A lone tyrosine is the only aromatic residue at this site on a tail assembly chaperone from Actinomycetes. The rest is a mix of leucines, small residues, polar groups and charges, spread over helices and loops.

The target's sequence: MSTENTGYAQFDDLLTPVADVTEDVDLGNGRRVKVRGLTRYELILSGKGTDDATLVERRNLSTCLVEPKLTLAQAERWQKASTPDVIAKVTNAIRRLSGLAEGAAKSDVPGDGDDGS

The starting design, a 90-residue minibinder: DEKKLKKLFKEFLTEFEKEFGKEPDDDFEAFLLNDLETLYEQYEEFKKNEGDSEEIFEELMELFKEEYKLSDEDSRKYAIKFYKKFFLNN

Co-folded model of the target and the binder:
Amino acid sequence: MSTENTGYAQFDDLLTPVADVTEDVDLGNGRRVKVRGLTRYELILSGKGTDDATLVERRNLSTCLVEPKLTLAQAERWQKASTPDVIAKVTNAIRRLSGLAEGAAKSDVPGDGDDGS
Amino acid sequence: DEKKLKKLFKEFLTEFEKEFGKEPDDDFEAFLLNDLETLYEQYEEFKKNEGDSEEIFEELMELFKEEYKLSDEDSRKYAIKFYKKFFLNN
């Protein structure tokens, strides 16, 4: 018999696959990639054992690119071949989908319009 | 079948982690699983296009060298093990 719904989550509610939300990112020449966001576990994982920001970015690209999927080595080749602005478009989308830039994405409102009321 | 393939990936990773226990935790396993699945899907496309199988060996060797810092000989050993398990017995 279920009790009253108080709005508290059940365990299965916590397992909602937030990472299944995807976004197409235009690379600036008519080509697109599809990305998803990082889970909390994946975010922690990408920085584990390293202070190398390039490796962290590589791990995030490999983890979050849905189409095309890339290995770490392929993501490294991309990092070496790409201009910074193209990679930034992709990594910014990953950050947004991961909830890491959520406040910044709403920054067009100066101070009062986005107070969370 | 998909259950058999997933079980074989897990078996491969377990054997590998047992032998090279340095930095062998669940966190690193996630990146290796993603790389192996990605290479498996690319190899299926490679077979349709009659590509050169030596390229897949080189990708596997680079994976083991870059991710696990293995010698050339050990990387070749595990690239061959992976190739035999997943690509020759289809």

A script picks substitutions and applies them to the best design so far, beginning with a binder that cannot be placed on the target with any confidence. Every structure and outcome here is computed, and none is measured.

## Positions 31 and 41

Phe31→Ile and Glu41→Leu change residues in the binder's second helix that have no reliable contacts. Does the binder now bind more or less avidly? Less avidly, the prediction says. Its placement remains uncertain, so contacts cannot explain the loss, and the starting design stays.

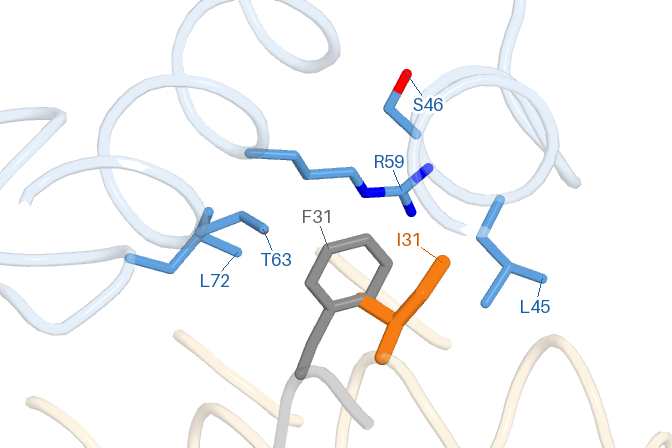
Phe31→Ile with target Leu45, Ser46, Arg59, Thr63 and Leu72, showing the old side chain in gray, the new one in orange and target residues in blue. Throughout, dashed lines are the polar contacts of just the one model drawn; a bond that most other predictions lack is treated as absent in the text.

## Position 78

Tyr78→Glu replaces a fourth-helix ring that has no established partner. On a budget that covers only improvements, does it qualify? It doesn't, as predicted binding is about flat. The glutamate makes no lasting contact with the target and is not kept.

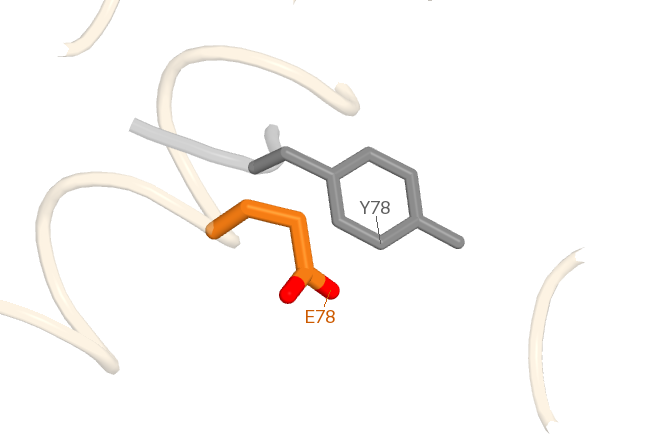
Tyr78→Glu, with no target residue near enough to draw.

## Positions 31 and 59

What's the verdict on Phe31→Glu with Glu59→Arg, where neither old residue has a settled contact? Unfavourable, with weaker predicted binding. One substitution turns a hydrophobic ring into an acid and the other reverses a charge, but without a trustworthy pose neither can be singled out. Both are dropped.

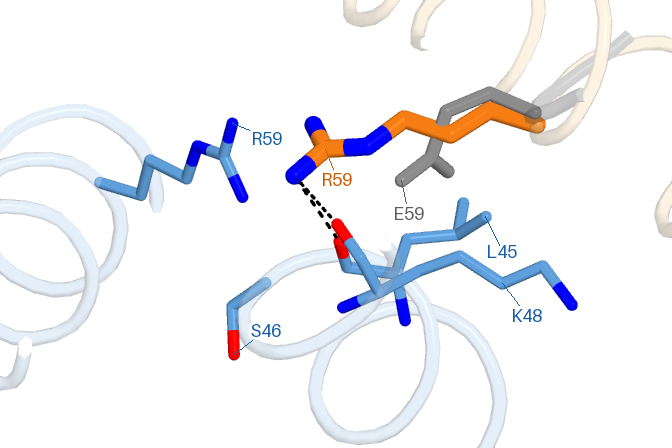
Glu59→Arg, with the old binder laid onto the new pose, beside target Leu45, Ser46, Lys48 and Arg59.

## Positions 31 and 38

Would Phe31→Met and Thr38→Asn, both at second-helix positions with undefined contacts, leave the binder binding any differently? Yes, more weakly in the prediction. The complex is still too uncertain to suggest why, and the starting design stands.

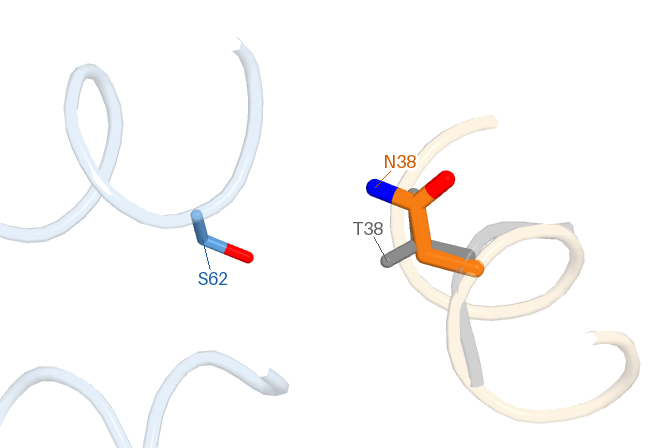
Thr38→Asn near target Ser62, with the old binder overlaid on the new pose.

## Positions 28 and 59

Phe28→Ile and Glu59→Tyr also replace residues with no dependable partners. Gain, loss, or wash? A predicted loss. The binder again finds no convincing position, leaving no contacts to interpret, and the pair is discarded.

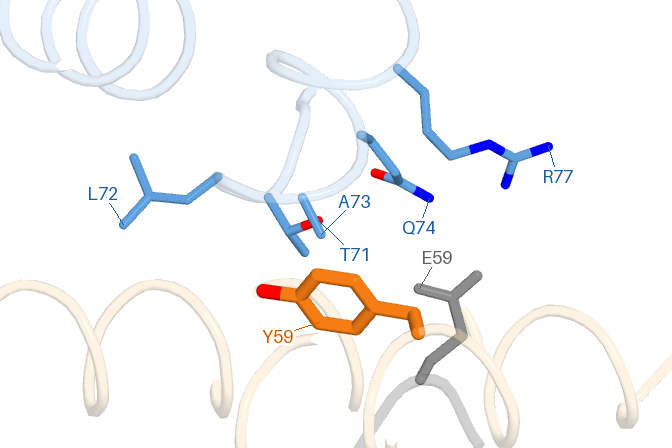
Glu59→Tyr with target Thr71, Leu72, Ala73, Gln74 and Arg77.

## Positions 28 and 62

Phe28→Glu puts a charge on the second helix, while Glu62→Ile takes one off the third. Neither old residue has a reliable contact. Is binding more or less avid afterwards? Far more avid, by prediction, and this becomes the best design so far.

Binder Glu28 has no steady partner, and Ile62 only brushes target Ala73 and Arg77, which hardly explains so large a gain. Perhaps isoleucine sits more comfortably beside the alanine, or removing the phenylalanine discourages a competing arrangement. The substitutions arrive together, so neither gets the credit alone.

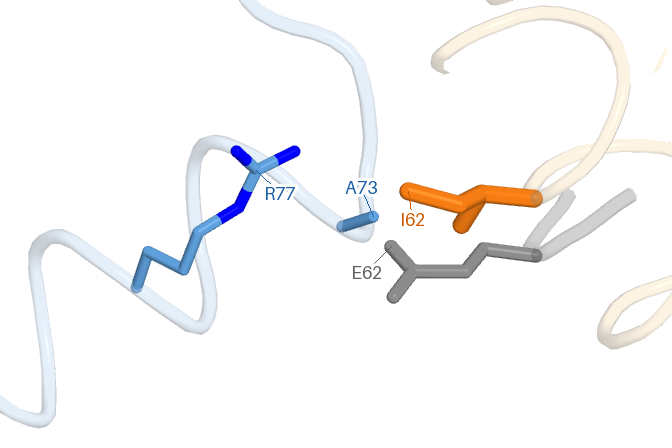
Glu62→Ile with target Ala73 and Arg77.

## Position 30

Binder Ala30 just grazes target Leu45. If only improvements are worth paying for, does Ala30→Phe qualify? It does: predicted binding goes up, and the substitution is carried forward.

The ring rests against target Glu42, Leu45 and Thr63, and binder Asp27 gains a salt bridge to target Arg59. Phenylalanine probably covers surface that a methyl group cannot reach, steadying this end of the helix.

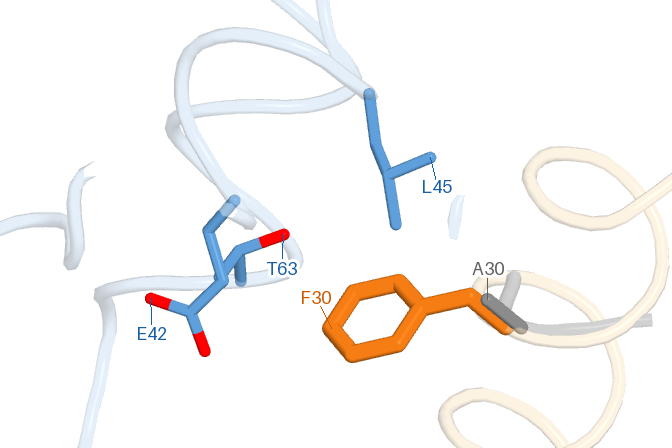
Ala30→Phe with target Glu42, Leu45 and Thr63.

## Position 39

Binder Leu39 lies against target Thr71. What's the verdict on Leu39→Ala? Very unfavourable, with much weaker predicted binding. Alanine makes no consistent contact, which suggests that leucine's nonpolar reach toward the threonine matters. Leucine stays.

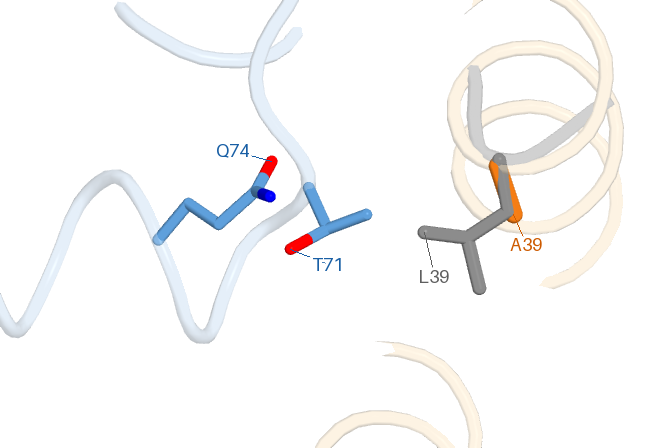
Leu39→Ala with target Thr71 and Gln74.

## Positions 34 and 59

Binder Asn34 hydrogen-bonds to target Ser62, including its backbone, while binder Glu59 leans on target Gln74 and forms a salt bridge with Arg77. Would Asn34→Thr with Glu59→Asp bind any differently from the best design so far? Yes, far more weakly, as modelled, so neither is kept.

Thr34 loses touch with the target. Asp59 retains the salt bridge and hydrogen-bonds to Gln74. The lost serine bonds are a tempting explanation, but the shorter acid could also contribute.

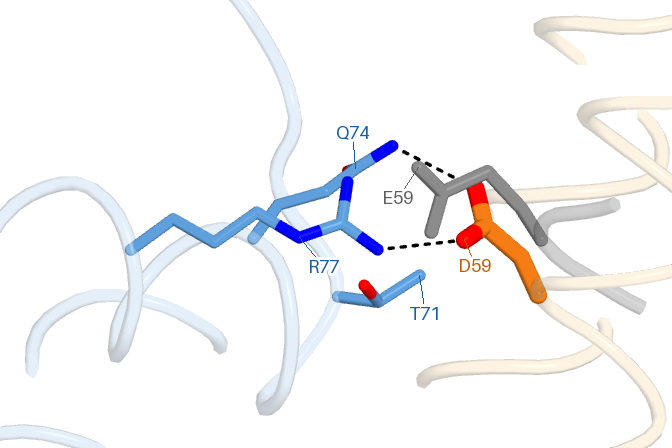
Glu59→Asp with target Thr71, Gln74 and Arg77.

## Position 41

A quick check on Glu41→Arg, which reverses a binder charge lying against target Lys69: gain, loss, or wash? A wash, in the prediction. The arginine forms a salt bridge with target Glu67, and binder Asn34 gains a hydrogen bond to Lys69. These may simply compensate for what glutamate offers beside a lysine. Glu41 remains.

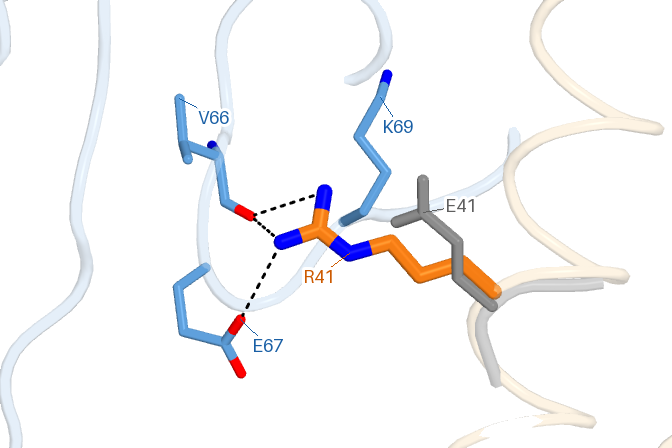
Glu41→Arg with target Val66, Glu67 and Lys69.

## Position 38

Binder Thr38 nestles against the target loop of Lys69, Leu70 and Thr71. After Thr38→Glu, does the binder hold on more or less avidly? Much less avidly, the prediction suggests, and threonine stays.

Glutamate touches the same residues, but binder Asn34 loses its hydrogen bond to the backbone of target Ser62. A longer, charged side chain may fit this close approach poorly and nudge the helix aside.

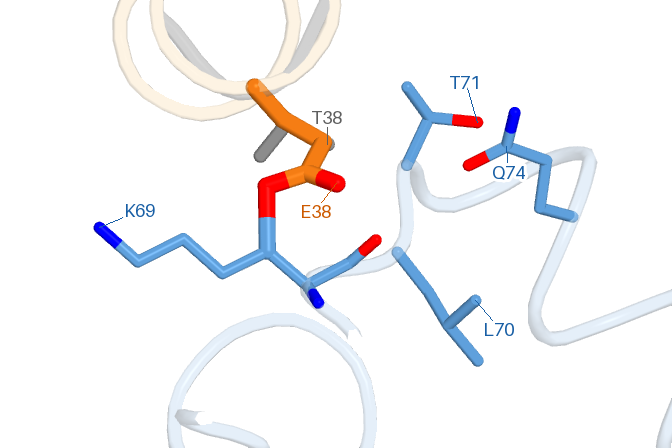
Thr38→Glu with target Lys69, Leu70, Thr71 and Gln74.

## Position 59

Glu59→Gln neutralizes the binder acid that contacts target Gln74 and pairs with Arg77. Does it earn a place in a budget reserved for gains? It doesn't, because predicted binding goes down.

Glutamine only skims target Thr71, Ala73 and Gln74, and the salt bridge is gone. Since the two side chains are nearly the same size, the negative charge is probably what counts.

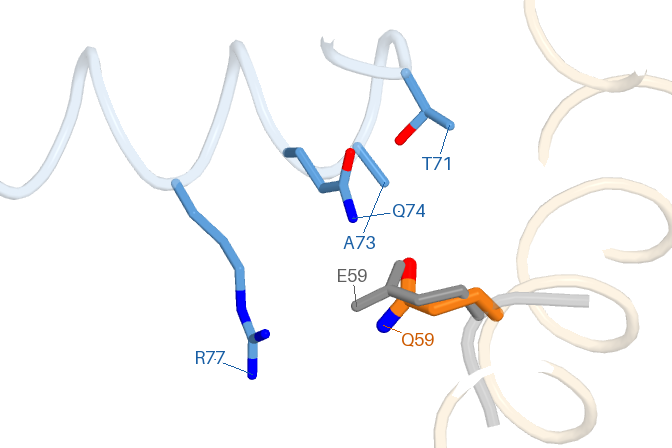
Glu59→Gln with target Thr71, Ala73, Gln74 and Arg77.

## Positions 26 and 34

Binder Asp26 lightly touches target Tyr41, Leu45 and Lys48, and Asn34 hydrogen-bonds to target Ser62. What's the verdict on Asp26→Glu with Asn34→Pro? Unfavourable: computed binding weakens, and both are dropped.

Glu26 reaches a hydrogen bond with Tyr41, but Pro34 has no stable contact and binder Asp27 loses its salt bridge to target Arg59. Proline lacks a backbone amide hydrogen and may distort the helix, though this pair cannot isolate that effect.

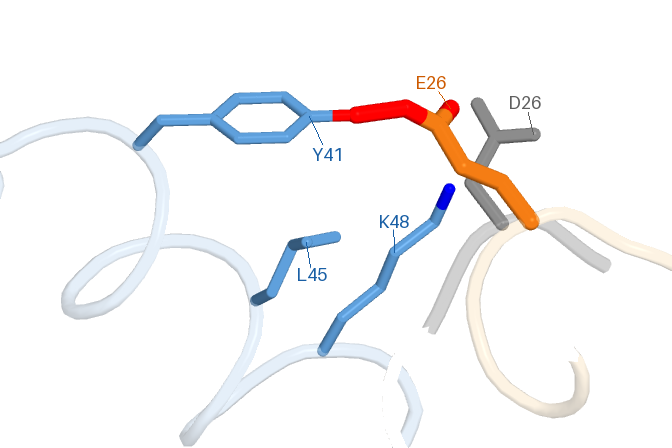
Asp26→Glu with target Tyr41, Leu45 and Lys48.

## Positions 62 and 67

Binder Ile62 grazes target Ala73 and Arg77, and binder Glu67 grazes target Leu72. Would Ile62→Leu with Glu67→Asp change binding? Yes, it is predicted to weaken, so the pair is set aside.

Leu62 keeps the same faint contacts, while Asp67 brushes Leu72 and Ala73. Such small differences do not explain the loss.

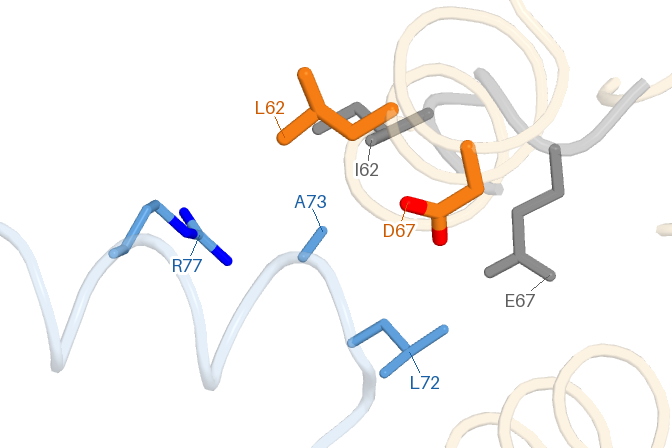
Ile62→Leu and Glu67→Asp with target Leu72, Ala73 and Arg77.

## Position 67

Glu67→Val replaces the binder glutamate at the fringe of target Leu72. Gain, loss, or wash? A predicted gain, making this the best design so far.

Valine has no persistent target contact, and binder Asn34 even loses its bond to the backbone of target Ser62, so the contacts offer no clear reason. Removing a charge near a hydrophobic leucine might help. That backbone bond also disappears with Thr38→Glu, so its absence alone is unlikely to explain that earlier drop.

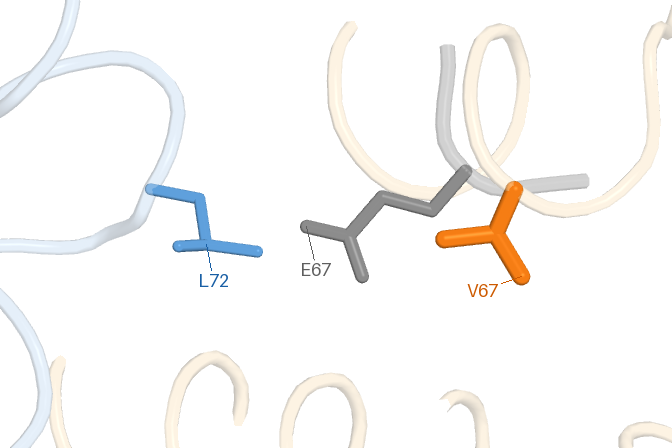
Glu67→Val with target Leu72.

## Position 35

Binder Asp35 sits against target Thr71 and hydrogen-bonds to the backbone of Leu72. After Asp35→Gln, is binding more or less avid? Far less avid, by prediction, and aspartate stays.

The binder can no longer be placed reliably. A short carboxylate is well suited to accepting a bond from an exposed backbone amide at the start of a helix, so Asp35 plausibly anchors the pose in a way the longer, neutral glutamine cannot.

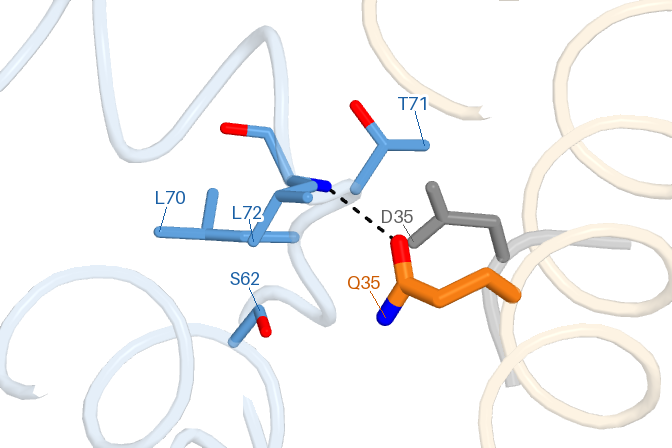
Asp35→Gln with target Ser62, Leu70, Thr71 and Leu72.

## Position 2

Glu2, in the binder's first helix, has no regular contact with the target. With a budget only for stronger binders, does Glu2→Lys qualify? No, expected binding is essentially flat, and it is not adopted. The lysine comes near the like charge of target Lys69, but both side chains are flexible and may avoid each other at little cost.

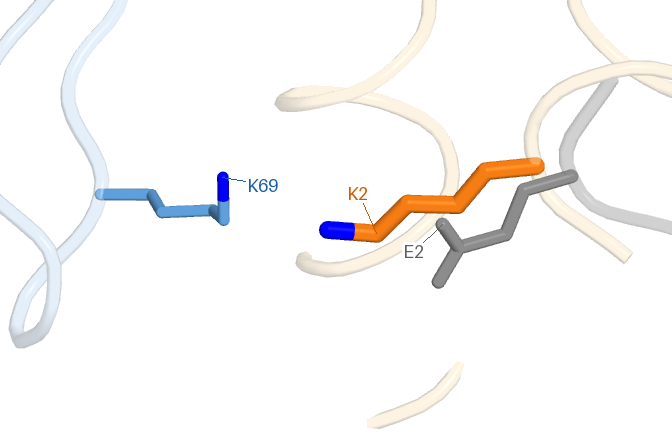
Glu2→Lys with target Lys69.

## Position 31

Binder Phe31 is tucked among target Leu45, Ser46, Arg59 and Leu72. What's the verdict on Phe31→Tyr? Neutral, with predicted binding about unchanged.

Tyrosine hydrogen-bonds to the backbone of Ser46 and still presses against Arg59 and Leu72, but no longer against Leu45. The new bond may just offset the lost packing and the cost of taking a hydroxyl out of water. Phenylalanine is retained.

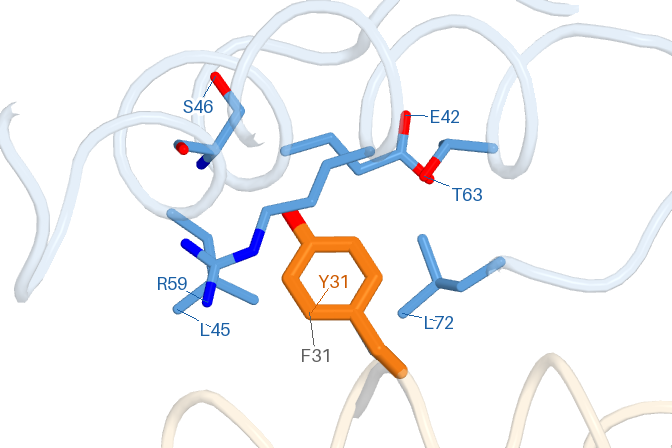
Phe31→Tyr with target Glu42, Leu45, Ser46, Arg59, Thr63 and Leu72.

## Position 39 again

A quick check on Leu39→Glu, which puts an acid where the binder's leucine meets target Thr71: gain, loss, or wash? A large predicted loss, so it is rejected.

Glutamate still reaches Thr71, while binder Phe30 regains contact with target Thr63 and Asn34 regains a hydrogen bond to target Ser62. Those additions do not account for the drop. Since alanine also fares badly here, the position seems to need both bulk and nonpolar character, and partly burying a charge is probably costly.

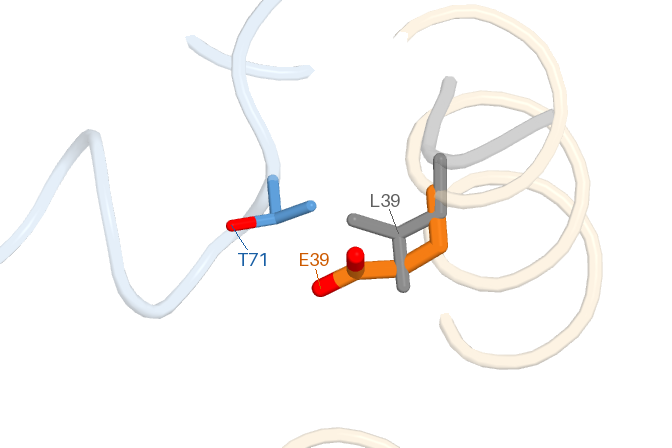
Leu39→Glu with target Thr71.

## What this target wants

The best design overall carries Phe28→Glu, Ala30→Phe, Glu62→Ile and Glu67→Val. It is predicted to bind far better than the start, with a confidently modelled interface.

Its sequence: DEKKLKKLFKEFLTEFEKEFGKEPDDDEEFFLLNDLETLYEQYEEFKKNEGDSEEIFEELMILFKEVYKLSDEDSRKYAIKFYKKFFLNN

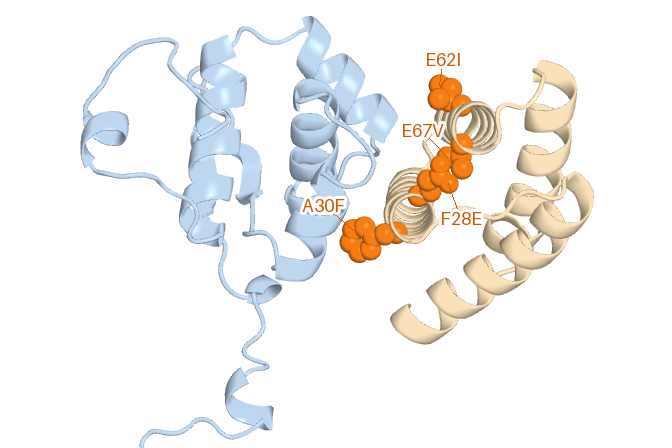
The whole final complex, with the target in pale blue, the binder in pale orange and side chains that differ from the start as orange spheres.

The predictions favor a binder whose second helix carries most of the interface. At one end they favor aromatic rings, with Phe30 against target Glu42 and Leu45, and Phe31 among target Leu45, Ser46, Arg59 and Leu72, where tyrosine does about as well. Nearby, binder Asp27 lies against target Lys48 and pairs with Arg59.

Along the target's loop, they favor aspartate at binder position 35 for the Leu72 backbone, a compact threonine at 38, and a bulky, nonpolar leucine at 39 against Thr71. Binder Glu41 pairs with target Lys69, though arginine is tolerated in its place. Binder Gln42, which is never varied, hydrogen-bonds to the Lys69 backbone and to target Gln74. From the third helix, an acid at 59 is favored opposite target Arg77. Glu28 with Ile62, and Val67, are worth keeping on predicted grounds despite having little direct contact.

The predictions argue against putting glutamine at 35 or 59, glutamate at 38, or a small or acidic residue at 39. They also suggest caution with threonine or proline at 34, although each is tried only alongside another substitution.